The target is a DUF3263 domain-containing protein from Rhodococcus.

Target sequence: MMNDSIIEDARILEYARRWLPYGGGNSGDLLVEFGMTPACYVARLGKILDGLAARHLEPHVRTQLREFVTNHAHRAR

Starting nanobody, numbered sequentially along its chain: EVQLVESGGGLVQPGGSLRLSCAASGFTISDYIMAWYRQAPGKGRELVAGIVSEDNTFYADSVKGRFTISRDNAKNTLYLQMNSLRPEDTAVYYCAAFGLPGGRSSRNKQYWGQGTLVTVSS

Predicted starting complex, target first:
Amino acid sequence: MMNDSIIEDARILEYARRWLPYGGGNSGDLLVEFGMTPACYVARLGKILDGLAARHLEPHVRTQLREFVTNHAHRAR
Amino acid sequence: EVQLVESGGGLVQPGGSLRLSCAASGFTISDYIMAWYRQAPGKGRELVAGIVSEDNTFYADSVKGRFTISRDNAKNTLYLQMNSLRPEDTAVYYCAAFGLPGGRSSRNKQYWGQGTLVTVSS
Repeated sequence: MMNDSIIEDARILEYARRWLPYGGGNSGDLLVEFGMTPACYVARLGKILDGLAARHLEPHVRTQLREFVTNHAHRAR
Repeated sequence: EVQLVESGGGLVQPGGSLRLSCAASGFTISDYIMAWYRQAPGKGRELVAGIVSEDNTFYADSVKGRFTISRDNAKNTLYLQMNSLRPEDTAVYYCAAFGLPGGRSSRNKQYWGQGTLVTVSS
């Protein structure tokens, strides 16, 4: 079984793109789909945006996702 | 019942082109992340290109600008157009499928083809 971090990054990125217009995602989905807490998800998404899986994202989508990451990291108390 | 069948591999001279095909059965490719991997002798299997949708593709740096991944959802077939081939592209190329989030497949499900050999040599 191949466990490729690039593919998992692509899966996470697609989830983020899909749910960004609806406020992001929810903790239940993140745990079931990715085994992650919301904090881990936000941190991982930030790294993904700088990596291979996001290299060809439309600039507008990338900017919206970066703002999401920044807003959630900034608001973490 | 799931099957991925690659075709189009062969011997080609440096600078040449090949188009690989991967016919899928038993599942709908648009529900999956489809990818091409390759494995050169004595090396690990490495990602070449992946496609989530027509607007979301990604490539290894070593093939960027030379290879194009695409799919035809009506034919349930994945493609890799390989241009400007180099001897270092010599490898067995594999078609693979990985579950999309929110789909019916689990995140641990993956399917692999048998591979097709590409040899780039003068």

The structures here are computed rather than measured, so every effect on binding is a prediction too.

Is G103R bad news for predicted binding? No, it's about neutral, and the starting design remains the incumbent. Binder G103, in CDR3, has no stable contact with the target. Arginine only brings a positive charge near the target's positive R18, at no apparent cost.

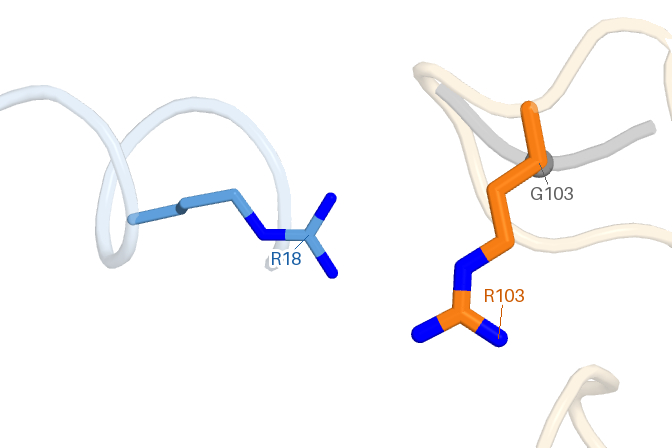
G103R near target R18, with the old side chain in gray, the new one in orange and the target in blue. These views use one predicted model apiece and draw its polar contacts as dashes; the text counts only contacts that most of the models share.

In the model, does N56I tighten or loosen the complex? It tightens it, and this design becomes the incumbent. In CDR2, asparagine only grazes target E14 and A53, whereas isoleucine rests against target L13 and E14. A nonpolar side chain probably suits the leucine and the carbon stem of the glutamate.

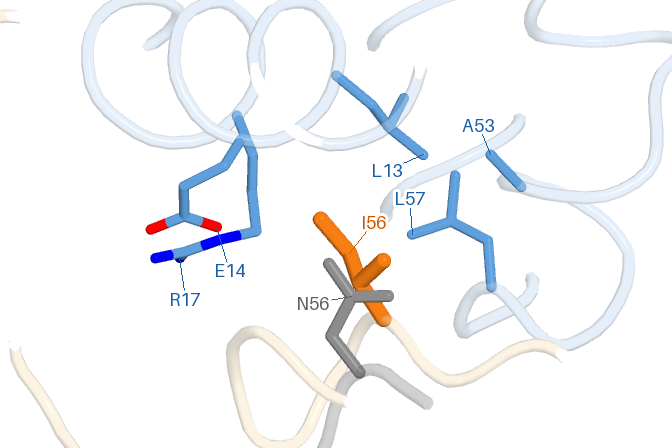
N56I among target L13, E14, R17, A53 and L57.

Might T57A, G99L and Q110K together be bad news? Yes, predicted binding is far worse. Binder position 57 stays peripheral, and 99 keeps its backbone hydrogen bond to target R11. Position 110 loses its hold on target M1 and M2, and binder Y37 and R45 also leave M2. That makes the target's N-terminus a suspect, though this trial cannot separate the mutations.

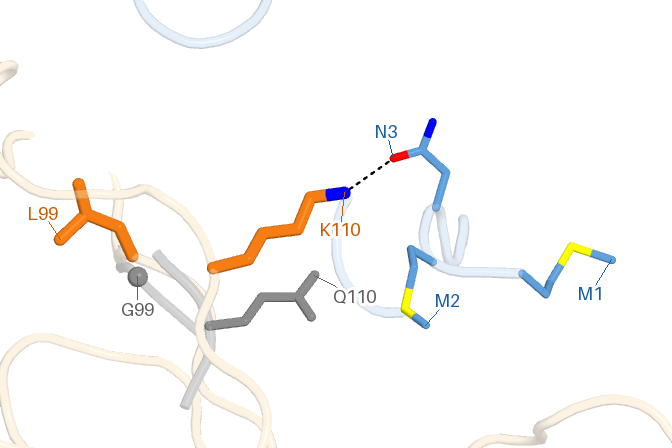
Q110K and G99L, with target M1, M2 and N3.

Does V52K give stronger predicted binding than the incumbent's? No, it is far weaker. This CDR2 valine sits against target E14, so lysine might seem to offer a salt bridge, but the model finds no reliable placement for the variant. Perhaps there is no room for a long, charged side chain.

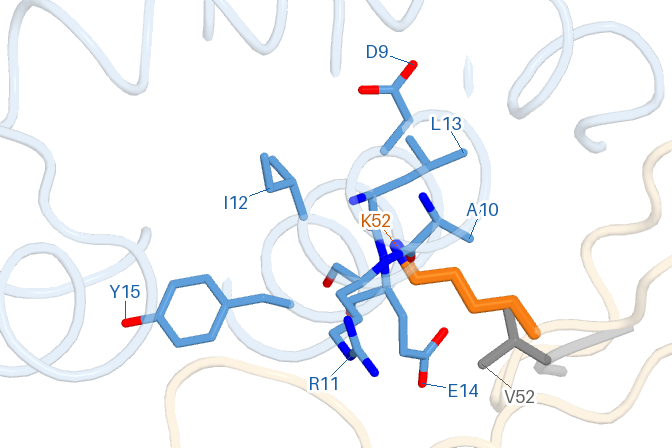
V52K laid onto the earlier design's pose, beside target D9 through Y15.

So, is F98M bad news? Yes, predicted binding suffers. The CDR3 phenylalanine touches both M2 and I7 of the target, while methionine keeps only M2. Binder D55 gains contact with target L57, but framework contacts with target M2, I6 and R55 drop away. The broad ring may bridge this nonpolar patch better than a flexible chain.

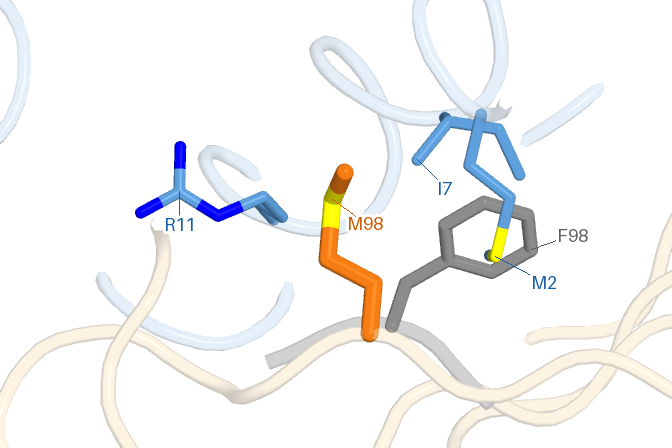
F98M with target M2, I7 and R11.

Does F98E tighten or loosen the modelled complex? It loosens it. Glutamate keeps target M2 and forms a salt bridge with target R11, but it too gives up I7. Both replacements suggest that reaching I7 matters, and a new charge pair apparently does not make up for it.

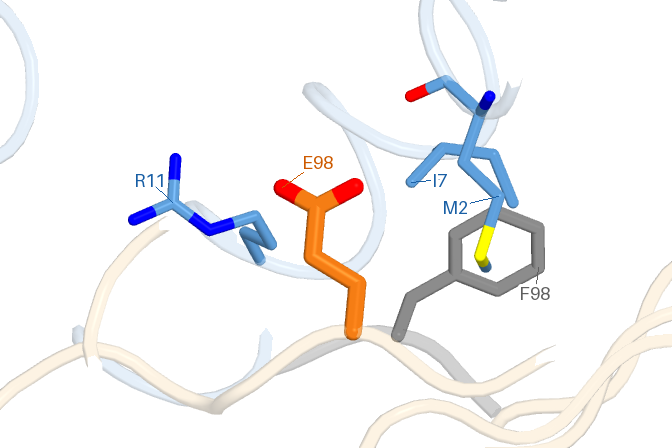
F98E with target M2, I7 and R11.

Would Q110K alone be bad news for the binder? Yes, predicted binding falls. This CDR3 glutamine lies against target M1 and M2 and hydrogen-bonds to the M2 backbone, while lysine finds no lasting partner. Framework Y37 and R45 also lose M2, and Y37 loses its hydrogen bond to target D4. The neutral amide may help hold the target's N-terminus against the framework.

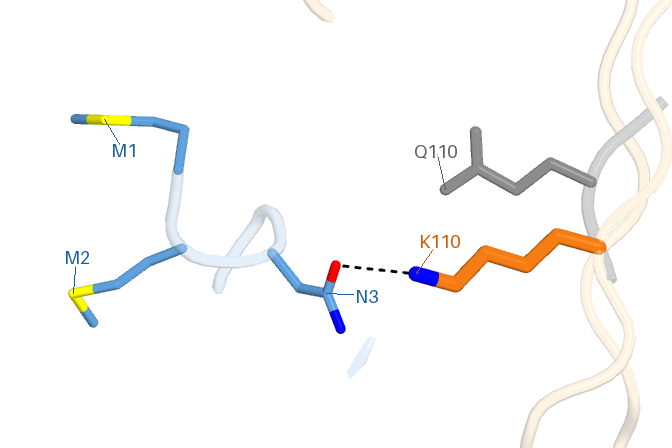
Q110K beside target M1, M2 and N3.

Does F58G improve on the incumbent's predicted binding? No, it falls far short. This CDR2 ring covers target I6, A10 and A53, and without it the binder has no dependable position. Glycine probably leaves that hydrophobic patch bare and may also make the backbone floppier.

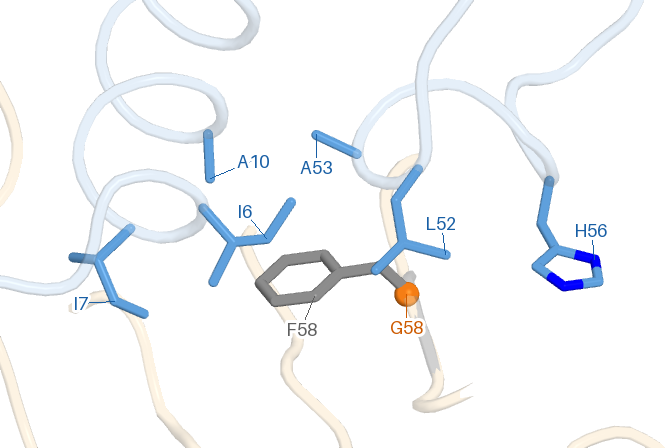
F58G laid onto the earlier design's pose, with target I6, I7, A10, L52, A53 and H56.

Are S53Y, T57Q and R107Y bad news as a set? Yes, predicted binding suffers. Binder 53 trades a hydrogen bond to target E14 for packing, and 57 gains a backbone hydrogen bond to target H56. In CDR3, position 107 swaps its salt bridge with target E8 for a hydrogen bond and leaves target E33 to lean on R11 and F34. The lost polar contacts may outweigh the gains, but no single mutation can be blamed.

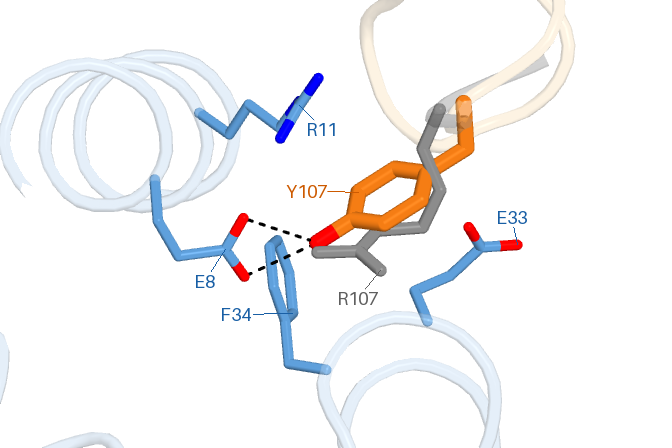
R107Y with target E8, R11, E33 and F34.

In the model, does T57A alone tighten or loosen the complex? It loosens it. Threonine only brushes target A53 and H56, and alanine still brushes H56, so local contacts explain little. The effect may be indirect: binder I56 loses target E14, and binder R107 loses its bonds to target E8 and R11.

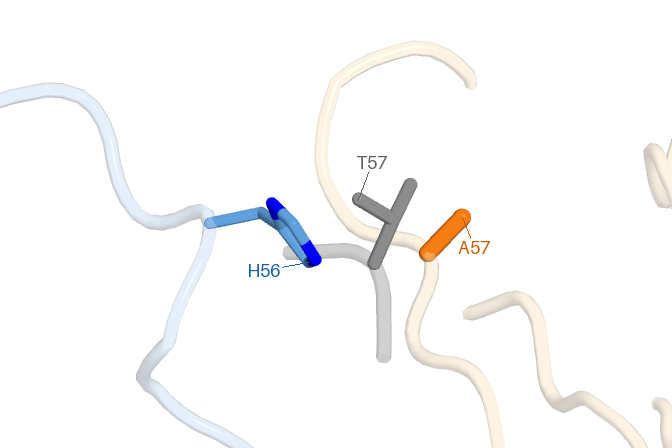
T57A beside target H56.

Might S53Y by itself be bad news? Yes, predicted binding is far worse. The CDR2 serine hydrogen-bonds to target E14, while the tyrosine variant cannot be placed with confidence. A small hydrogen-bond donor seems to fit best, although the same tyrosine does find a place, with a milder loss, alongside T57Q and R107Y.

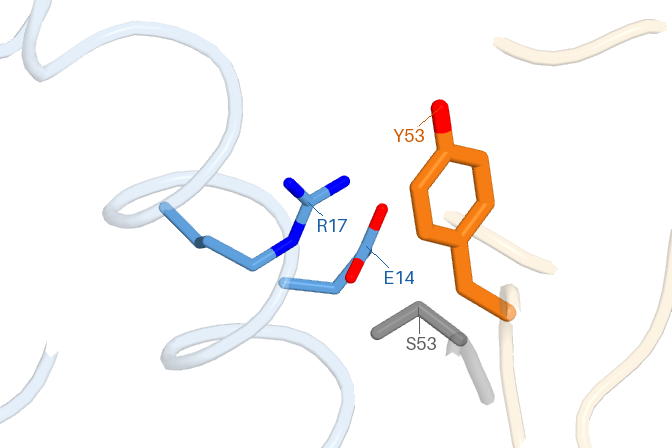
S53Y with target E14 and R17.

Do T57I, G99L and G103R together bring stronger predicted binding? Yes, and all three enter the incumbent. The contacts do not show why: I57 still skims target H56, L99 keeps the backbone bond to target R11, and R103 has no regular partner. Binder Y37 gains packing against target D4, while binder R107 loses bonds to target E8, R11 and E33. The credit belongs to the combination.

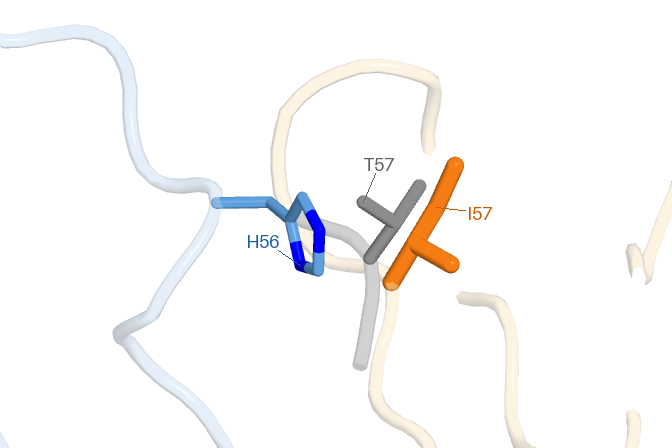
T57I beside target H56.

On this new background, is Q110K bad news? Yes, predicted binding drops again. Glutamine touches target M1 and bonds to the M2 backbone, and lysine does neither. Binder Y37 again loses its bond to target D4, supporting the idea that Q110 steadies this end of the interface.

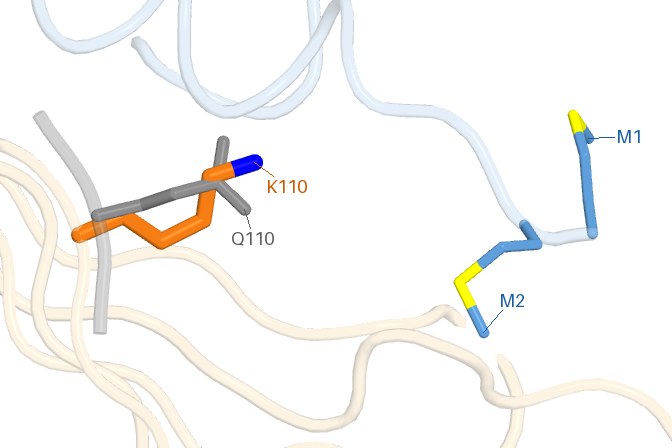
Q110K with target M1 and M2.

Does G102R tighten or loosen the modelled complex? It loosens it. The backbone of this CDR3 glycine hydrogen-bonds to target E33. Arginine loses that bond and approaches target R18, so both a changed loop shape and charge repulsion may contribute.

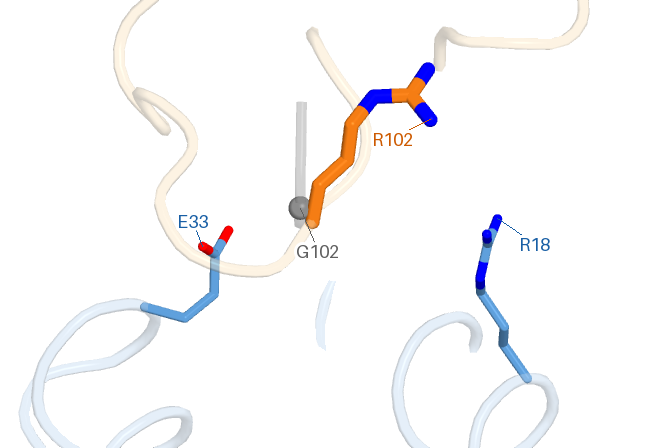
G102R with target R18 and E33.

Would I33L be bad news for the binder? No, it's good news: predicted binding rises, giving a new incumbent. In CDR1, isoleucine contacts target I7, A10 and R11, and leucine keeps just I7 and A10. The gains appear elsewhere, as binder D55 engages target L57 and E58, and the backbone of binder P101 bonds to target R18. The different branching may let the neighbouring loops settle closer.

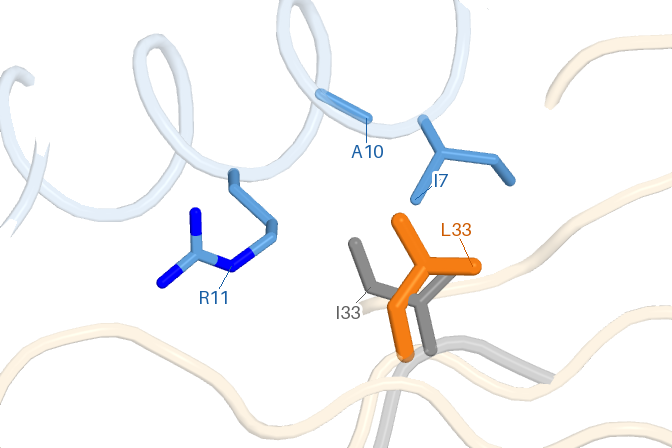
I33L with target I7, A10 and R11.

Do L33I, I56L and L99P beat the incumbent's predicted binding? No, it weakens sharply. Binder 33 reverts and trades target I7 for R11, 56 keeps target L13 but loses E14, and 99 retains its backbone bond to R11. Binder D55 also lets go of target R17 and L57. Undoing I33L probably costs something, and proline may strain CDR3, but their shares are unknown.

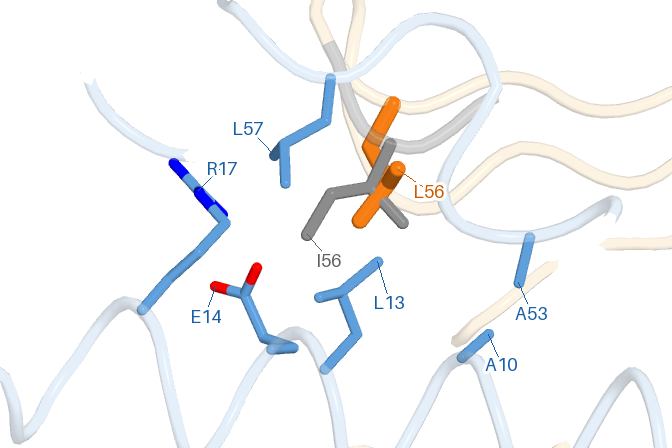
I56L among target A10, L13, E14, R17, A53 and L57.

Is the combination of D55E, I57M and P101Q bad news? Yes, predicted binding suffers badly. E55 keeps the salt bridge to target R17 but loses aspartate's grip on target L57 and E58. M57 lacks isoleucine's backbone bond to target H56. Where proline nestles against target R11, Y15, E33 and F34, Q101 merely grazes R18 and E33. Any of these losses could matter.

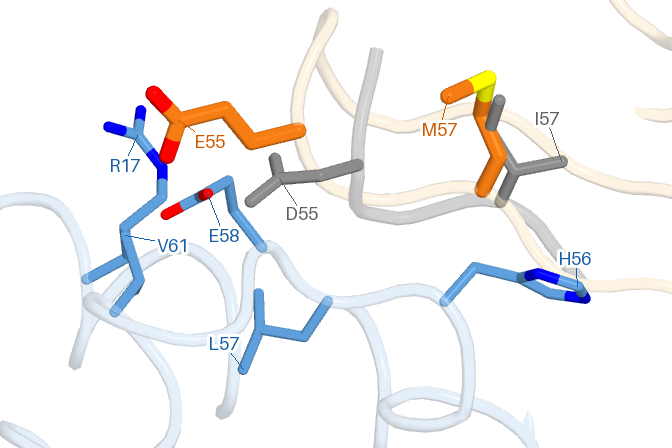
D55E and I57M with target R17, H56, L57, E58 and V61.

The best design overall comes from the I33L trial and also carries N56I, T57I, G99L and G103R. It is predicted to bind far better than the start, with a confidently modelled interface.

Final sequence: EVQLVESGGGLVQPGGSLRLSCAASGFTISDYLMAWYRQAPGKGRELVAGIVSEDIIFYADSVKGRFTISRDNAKNTLYLQMNSLRPEDTAVYYCAAFLLPGRRSSRNKQYWGQGTLVTVSS

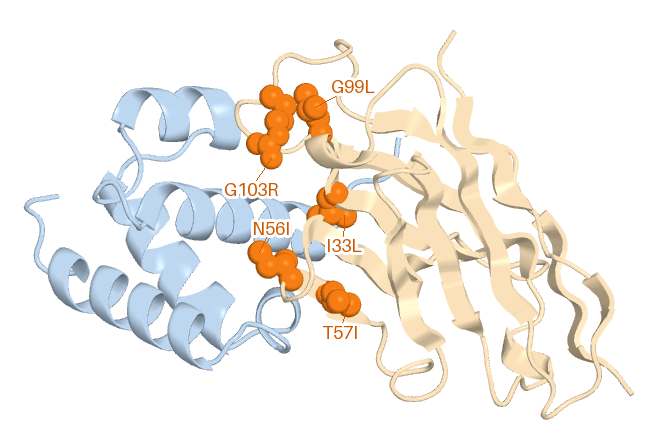
The final complex, with the target in pale blue, the binder in pale orange and side chains that differ from the start as orange spheres.

The predictions favor a binder that covers the target's helix from I6 to E14 with nonpolar side chains: aromatic rings at binder 58 and 98, leucine at 33, isoleucine at 56 and a compact valine at 52. Around that core, they favor a small hydrogen-bond donor at 53 and glutamine at 110, which joins framework Y37, R45 and W112 at the target's N-terminus. Glycine at 102 preserves a backbone bond to target E33.

Less certain, because the evidence comes mostly from combined mutations, are a short acidic side chain at 55 for target R17 and the L57–E58 loop, a beta-branched residue at 57, and proline at 101 against target Y15 and F34. The predictions argue against positive charges at 52, 102 and 110, a bulky ring at 53, alanine at 57, and giving up either phenylalanine, even when a salt bridge is gained in exchange.